# Substitutions in a minibinder against a Nudix hydrolase domain-containing protein

Target sequence: MELLDSRMDFQGCKIALICGDKVLTILRDDKDDIPCPNMWELPGGGREGNESPFECAAREVYEELGIHLDEDCLLWSKIYPSVIFKDKQSVFMVGQLRQEQFDNITFGDEGQAYKLMPIEEFLKSKQAVPQLQGRLRDYLEEGL

Starting binder sequence: GEESLEEKVEEAVEALRELVEEGELVDEDVEELLDKNVDRMPPRVRNYVKRAMEEDYLPEDYEEFLKQTIKLLMEEKGEDFDILEFLKEE

The predicted pose of the binder on its target:
């Protein structure tokens, strides 16, 4: 188990929030000036200040979905070399989401939609972000 | 007839590819040059590049990322924008 704290140098994070056999997804805006427009993704974003990876994920989830995450929800984390900049890294996390947290989402200004998508559907979808599919697959093969 | 924006973008990407094949640029050099120059980009383009780096997303591959970046630069700075000159200023 890796301990991730604010001393780690990372550019951003994403978190797969799992409820049963489904994962919480966000449909990205359909704009030509963002990467992967109109694709299903997972919550997360760029690091601010000296946040730990979990603090970054928690802030992004709150901003995007209105959910207050407790670190006790974490099931797994892994550090990945950036696909854009070789000397940088990002953090992928998996956490437990309760149904009542989903039911009480307050959706923010970014994104077109959100839903609990069956994990198998997310992994096979041609409209889901490929890096996230690969990293969630790593969890299913390594973290269980 | 004038070249379309898409045609100009593809010509710019091909020019970069040729420099790589000639040994003038390598992938790591282009990545470093983009990082050094992101703050000089117009705000719309800067946001695109920074989000790609922070979210760690490539739509399909690095070439598509470059095509979109160059397209946005041409939309903001004009279709006569020269990516090679822009990157060399540092």

The site on the target, a Nudix hydrolase domain-containing protein, included a pocket where charged Lys14, Arg28 and Glu41 met Cys36, Val129 and Leu132. Target loops at Asp32–Pro35 and Val83–Asp87 offered further nonpolar and charged surface. The 90-residue binder approached with helices 2, 3 and 4 and the loop following helix 3. All structures and outcomes were computed, not measured in an assay.

## The pocket and the Ile84–Phe85 patch

When Y57I was applied to the starting design, predicted binding stayed about the same, and the substitution was not kept. In the binder's loop, Tyr57 had hydrogen-bonded to target Lys14 and Glu41. Isoleucine lost those bonds but still lay against target Arg28, Cys36, Val129 and Leu132, suggesting that nonpolar packing could suffice here.

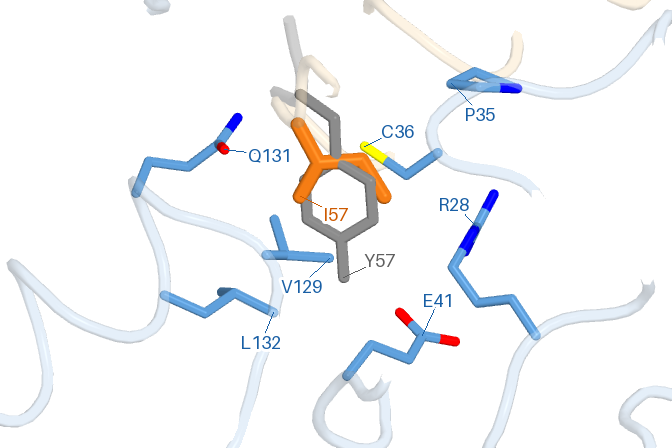
Y57I, with the old side chain in gray, the new one in orange and target residues, including Arg28, Glu41 and Leu132, in blue. These views use one predicted model apiece and draw its polar contacts as dashes; the description keeps to bonds found in a majority of the models.

What E31A/Y57I/E64D produced was tighter predicted binding, making it the best design so far. On binder helix 2, Glu31 had touched target Ile84 and Phe85; alanine retained the Phe85 contact and removed a charge beside this nonpolar patch. Binder Ile57 now met target Lys14, Leu132 and Arg135, while position 64 on helix 4 made no consistent contact before or after. Since Y57I alone had been neutral, the gain presumably needed another substitution or the combination.

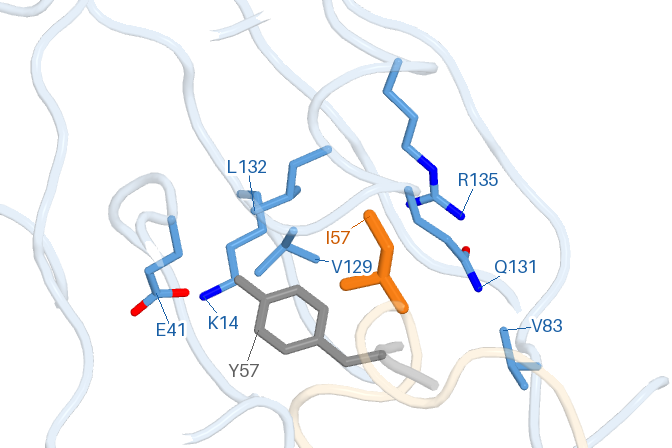
Y57I within E31A/Y57I/E64D, shown with target residues including Lys14, Leu132 and Arg135.

The M53K variant was expected to bind more tightly still, and it became the best design so far. On binder helix 3, methionine had rested on target Ile84 and Phe85, whereas lysine reached Gln11 and Phe85. Its hydrocarbon stem and charged tip may have suited this boundary between nonpolar and polar surface. Binder Phe65 also gained contact with target Phe85, although binder Asn47 lost its hydrogen bonds to target Asp33.

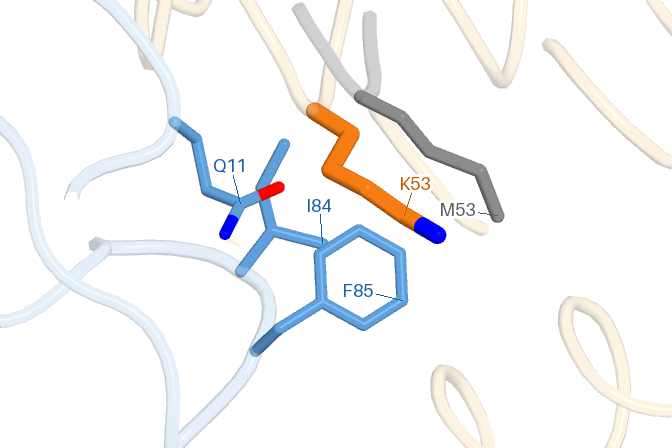
M53K beside target Gln11, Ile84 and Phe85.

E55W was likely a large setback. Glu55, on binder helix 3, had formed salt bridges with target Lys14 and Arg28, despite lying near Glu41. Tryptophan traded these for broad packing that extended to target Val129 and Leu132, plus a backbone hydrogen bond to Gln131. Binder Ile57 lost its hold on target Cys36, Val129 and Leu132, so the ring may have both removed useful charge and displaced a neighbor.

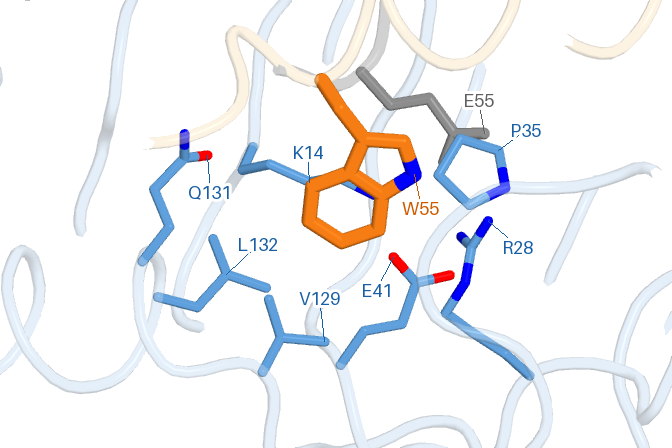
E55W among target residues including Lys14, Arg28, Val129 and Leu132.

The A31Y/A52Y/E54N change badly hurt modelled binding. Binder Tyr31 touched target Ile84 but no longer Phe85. On helix 3, Tyr52 pressed against target Pro35 and Ile84, which alanine had only grazed, and Asn54 preserved the contact with target Gly46. Crowding by the added rings was plausible, but no substitution was isolated.

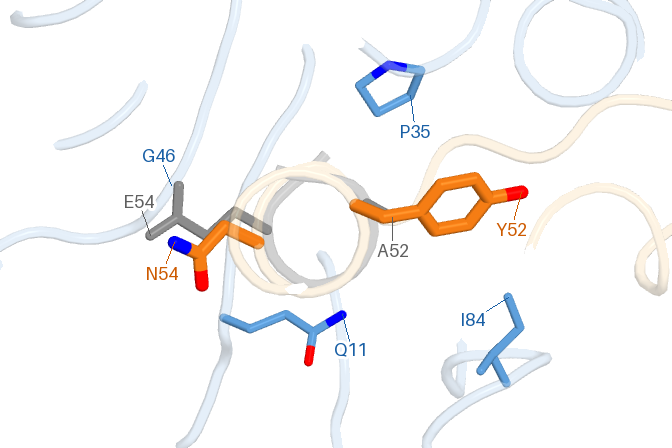
A52Y/E54N with target Gln11, Pro35, Gly46 and Ile84.

When K53F was applied, binding was predicted to weaken greatly. Phenylalanine lay against target Ile84 and Phe85, as methionine had, and made a backbone hydrogen bond to Gln11. However, binder Phe65 lost target Phe85, and binder Glu55 lost its salt bridge to target Lys14. A rigid ring may have disturbed contacts that flexible lysine allowed.

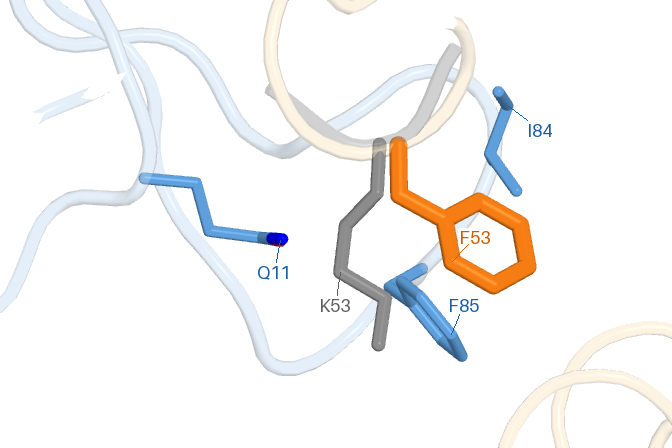
K53F beside target Gln11, Ile84 and Phe85.

What A31W/E32W/I57S produced was far weaker predicted binding. The variant could not be placed reliably on the target, so its contacts were unknown. It added bulky rings where binder helix 2 had met target Ile84, Phe85 and Lys86, and put a small polar residue where Ile57 had occupied the pocket. Either change could have contributed.

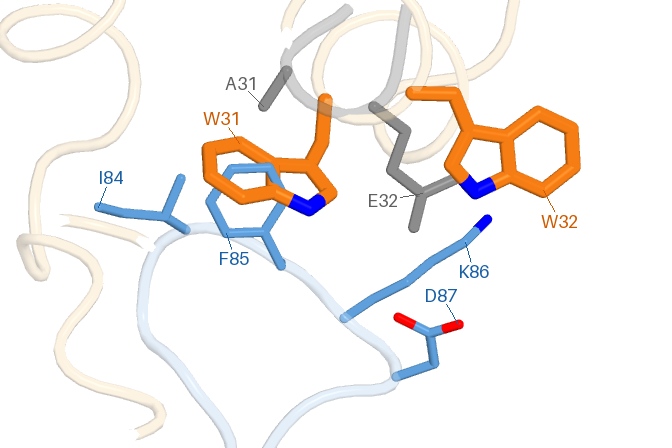
A31W/E32W laid onto the earlier design's pose, with target Ile84, Phe85, Lys86 and Asp87.

Compared with the best design so far, the R17E/A31E/I57Y variant was expected to bind much more weakly. Position 17, on binder helix 1, had no regular target partner in either form. Binder Glu31 returned a charge to the target's Ile84–Phe85 patch, and Tyr57 regained its hydrogen bonds to target Lys14 and Glu41, while binder Asp56 lost its bond to target Ser90. This was consistent with a benefit from pairing Ala31 with Ile57, although R17E could also have mattered.

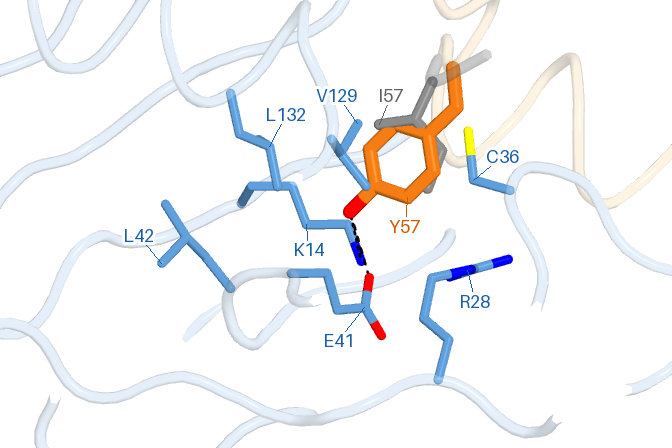
I57Y among target residues including Lys14, Arg28, Glu41 and Leu132.

## The polar rim and outlying surface

R44V/E55D/K71E was likely a setback. On binder helix 3, Val44 still touched target Asp33 but could not replace arginine's salt bridge. The shorter Asp55 paired with target Arg28 but no longer Lys14, and position 71 on helix 4 had no stable contact either way. The lost charge pairs offered a reasonable explanation, though their effects could not be separated.

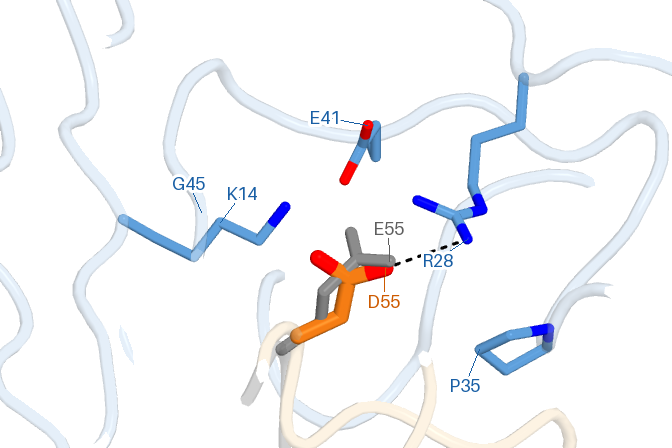
E55D with target residues including Lys14, Arg28 and Glu41.

The E60L change hurt computed binding. In the binder's loop, Glu60 had made a backbone hydrogen bond to target Gln131, which leucine only brushed. Binder Phe65 also lost target Phe85, and binder Lys53 came near the likewise positive target Lys88. The nonpolar replacement may have shifted how the loop sat.

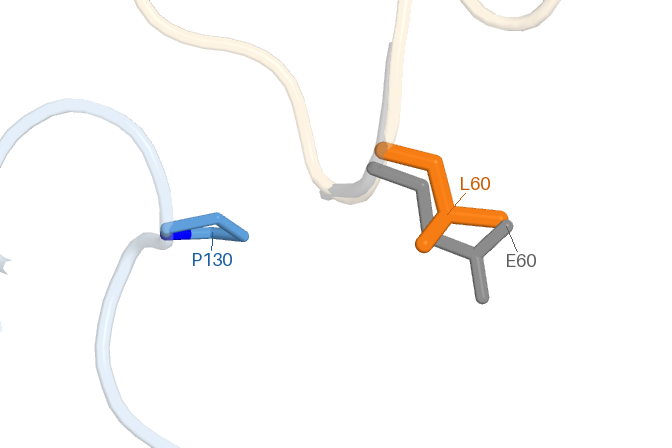
E60L near target Pro130.

When S4E was applied, predicted binding persisted essentially unchanged, and the substitution was not retained. Neither residue at this position near the binder's N terminus engaged the target consistently. New interactions elsewhere, from binder Asn47 to the target Asp33 backbone and from binder Arg51 to target Glu110, brought no evident benefit.

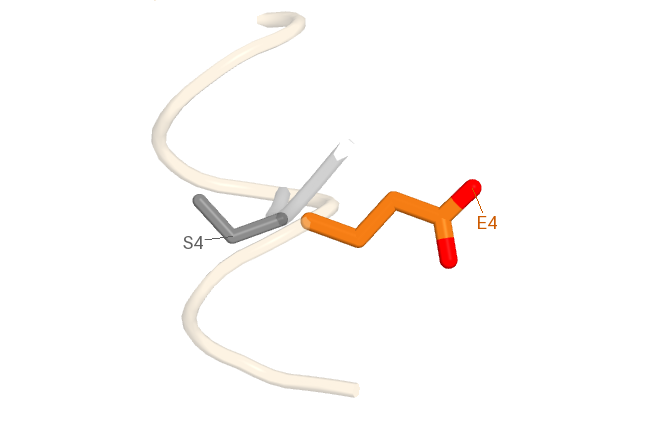
S4E, with no target residue close enough to be drawn.

## The loops around the pocket

What R51H/I57Y/L72V produced was much weaker modelled binding. On binder helix 3, His51 removed a like-charge approach to target Arg28 and touched Ile34 as well as Pro35. Binder Tyr57 again bonded to target Lys14 and Glu41, while position 72 on helix 4 remained marginal. Hydrogen bonds were lost from binder Asp56 to target Ser90 and from binder Gln68 to the target Asp32 backbone. The Ser90 loss had also accompanied the earlier return to tyrosine, hinting at a shifted loop without establishing the cause.

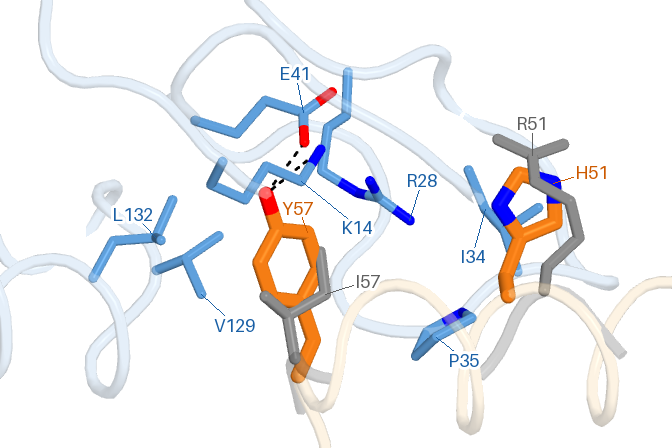
R51H/I57Y with target residues including Lys14, Arg28, Ile34, Pro35 and Glu41.

The E32L variant was expected to bind about as tightly as the best design so far and was set aside. On binder helix 2, Glu32 had leaned on target Lys86 while lying near negative Asp87. Leucine only skimmed target Phe85 and Asp87, so lost packing and relieved repulsion may have cancelled.

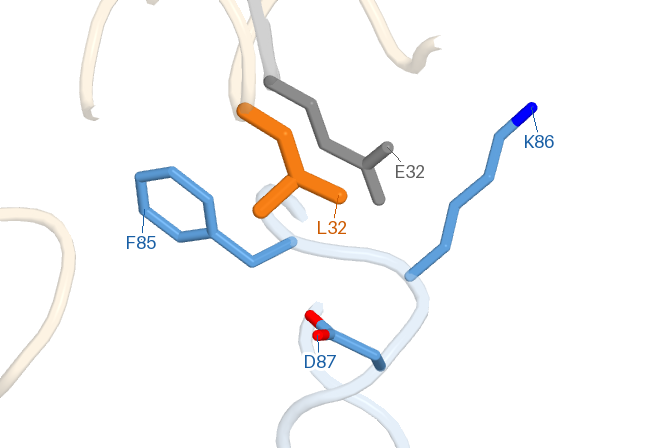
E32L beside target Phe85, Lys86 and Asp87.

D29H/A52M/I57L was likely a major setback. Binder loop position 29 still scarcely reached target Ile84, whereas Met52 made fuller contact with target Pro35 and Ile84 than alanine had. Binder Leu57 exchanged target Cys36 for Lys14, and the backbone hydrogen bond to target Gln131 moved from binder Leu58 to Asp56. Enlarging residue 52 again coincided with a large predicted loss, but again alongside other substitutions.

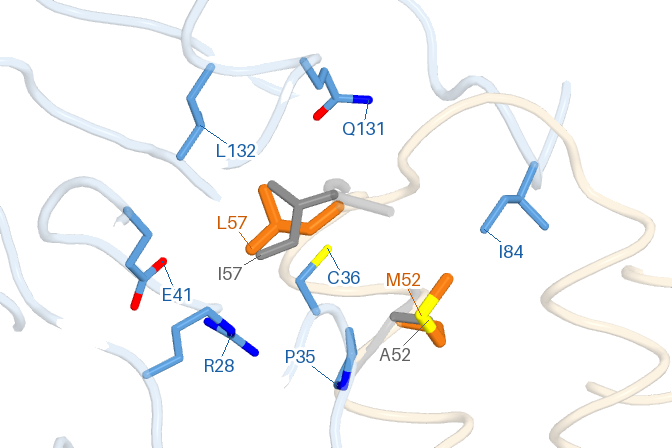
A52M/I57L with target residues including Pro35, Cys36, Ile84 and Leu132.

The E32L/Y48E/R51K change severely hurt predicted binding. No dependable bound arrangement emerged, so new contacts could not be assigned. Because E32L alone had been neutral, suspicion fell on binder helix 3. There Tyr48 had covered target Asp33, Ile34 and Pro35; glutamate would remove that aromatic surface and might repel Asp33. R51K preserved charge beside target Pro35, but a contribution could not be excluded.

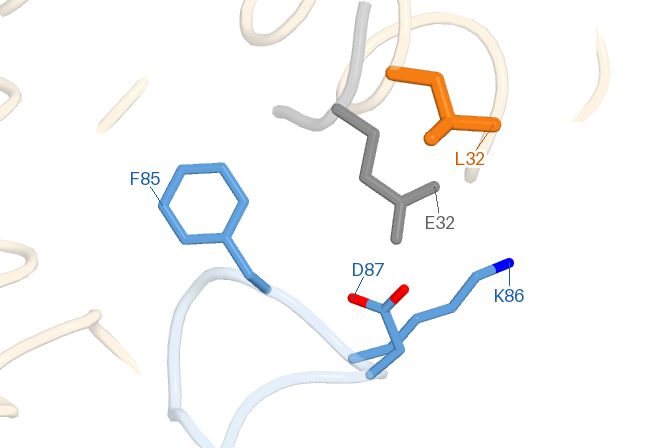
E32L from E32L/Y48E/R51K, laid onto the earlier design's pose with target Phe85, Lys86 and Asp87.

When E60Q was applied, modelled binding remained about level, and the substitution was not adopted. Glutamine preserved the backbone hydrogen bond to target Gln131, and binder Asp29 gained contact with target Lys86. Together with E60L, this suggested that polarity mattered more than charge at binder position 60.

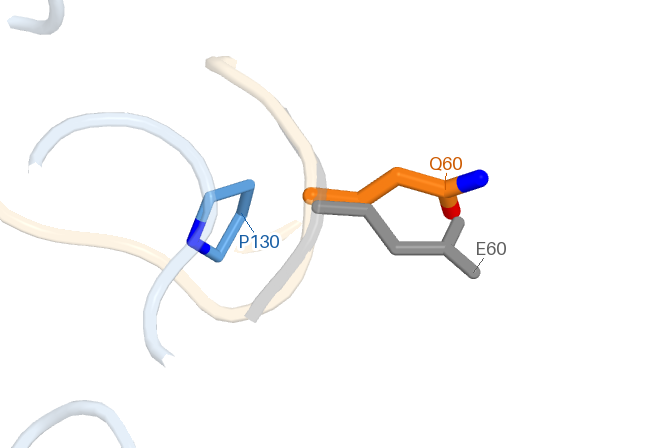
E60Q near target Pro130.

## The interface as a whole

The best design overall carried E31A/M53K/Y57I/E64D. It was predicted to bind far better than the starting design, with a confidently modelled interface.

Final binder sequence: GEESLEEKVEEAVEALRELVEEGELVDEDVAELLDKNVDRMPPRVRNYVKRAKEEDILPEDYEDFLKQTIKLLMEEKGEDFDILEFLKEE

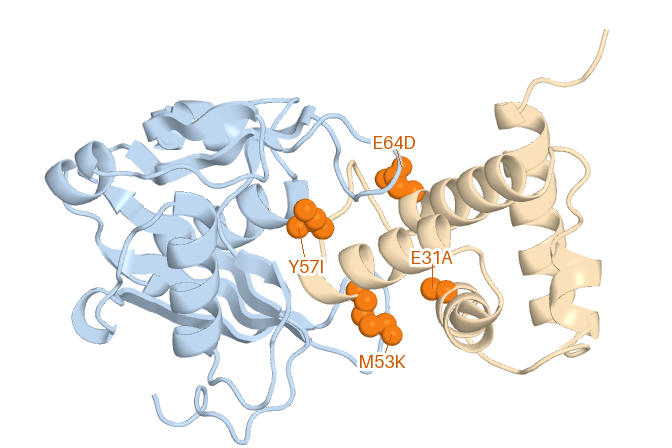
The final complex, with the target in pale blue, the binder in pale orange and the E31A/M53K/Y57I/E64D side chains as orange spheres.

At the pocket, the predictions favored binder Glu55, long enough to pair with target Lys14 and Arg28, and nonpolar packing from Ile57, though isoleucine alone was no better than tyrosine. Along the target's Ile84–Phe85 patch, they favored flexible, charged Lys53 and, less certainly, small residues at binder positions 31 and 52. Binder position 60 suited polar glutamate or glutamine. Binder Arg44 and Tyr48 supplied positive charge and aromatic surface to the target's Asp33–Pro35 loop, although neither was tested alone. Binder Asp56 bonded to target Ser82, Ser90 and Arg135, while Leu58, Tyr62 and Phe65 covered the target's Val83–Phe85 stretch; these were never varied.

The predictions disfavored tryptophan at binder position 55, phenylalanine at 53 and leucine at 60. Combined substitutions also cautioned against bulk at 31 or 52, an acid at 48 and serine at 57.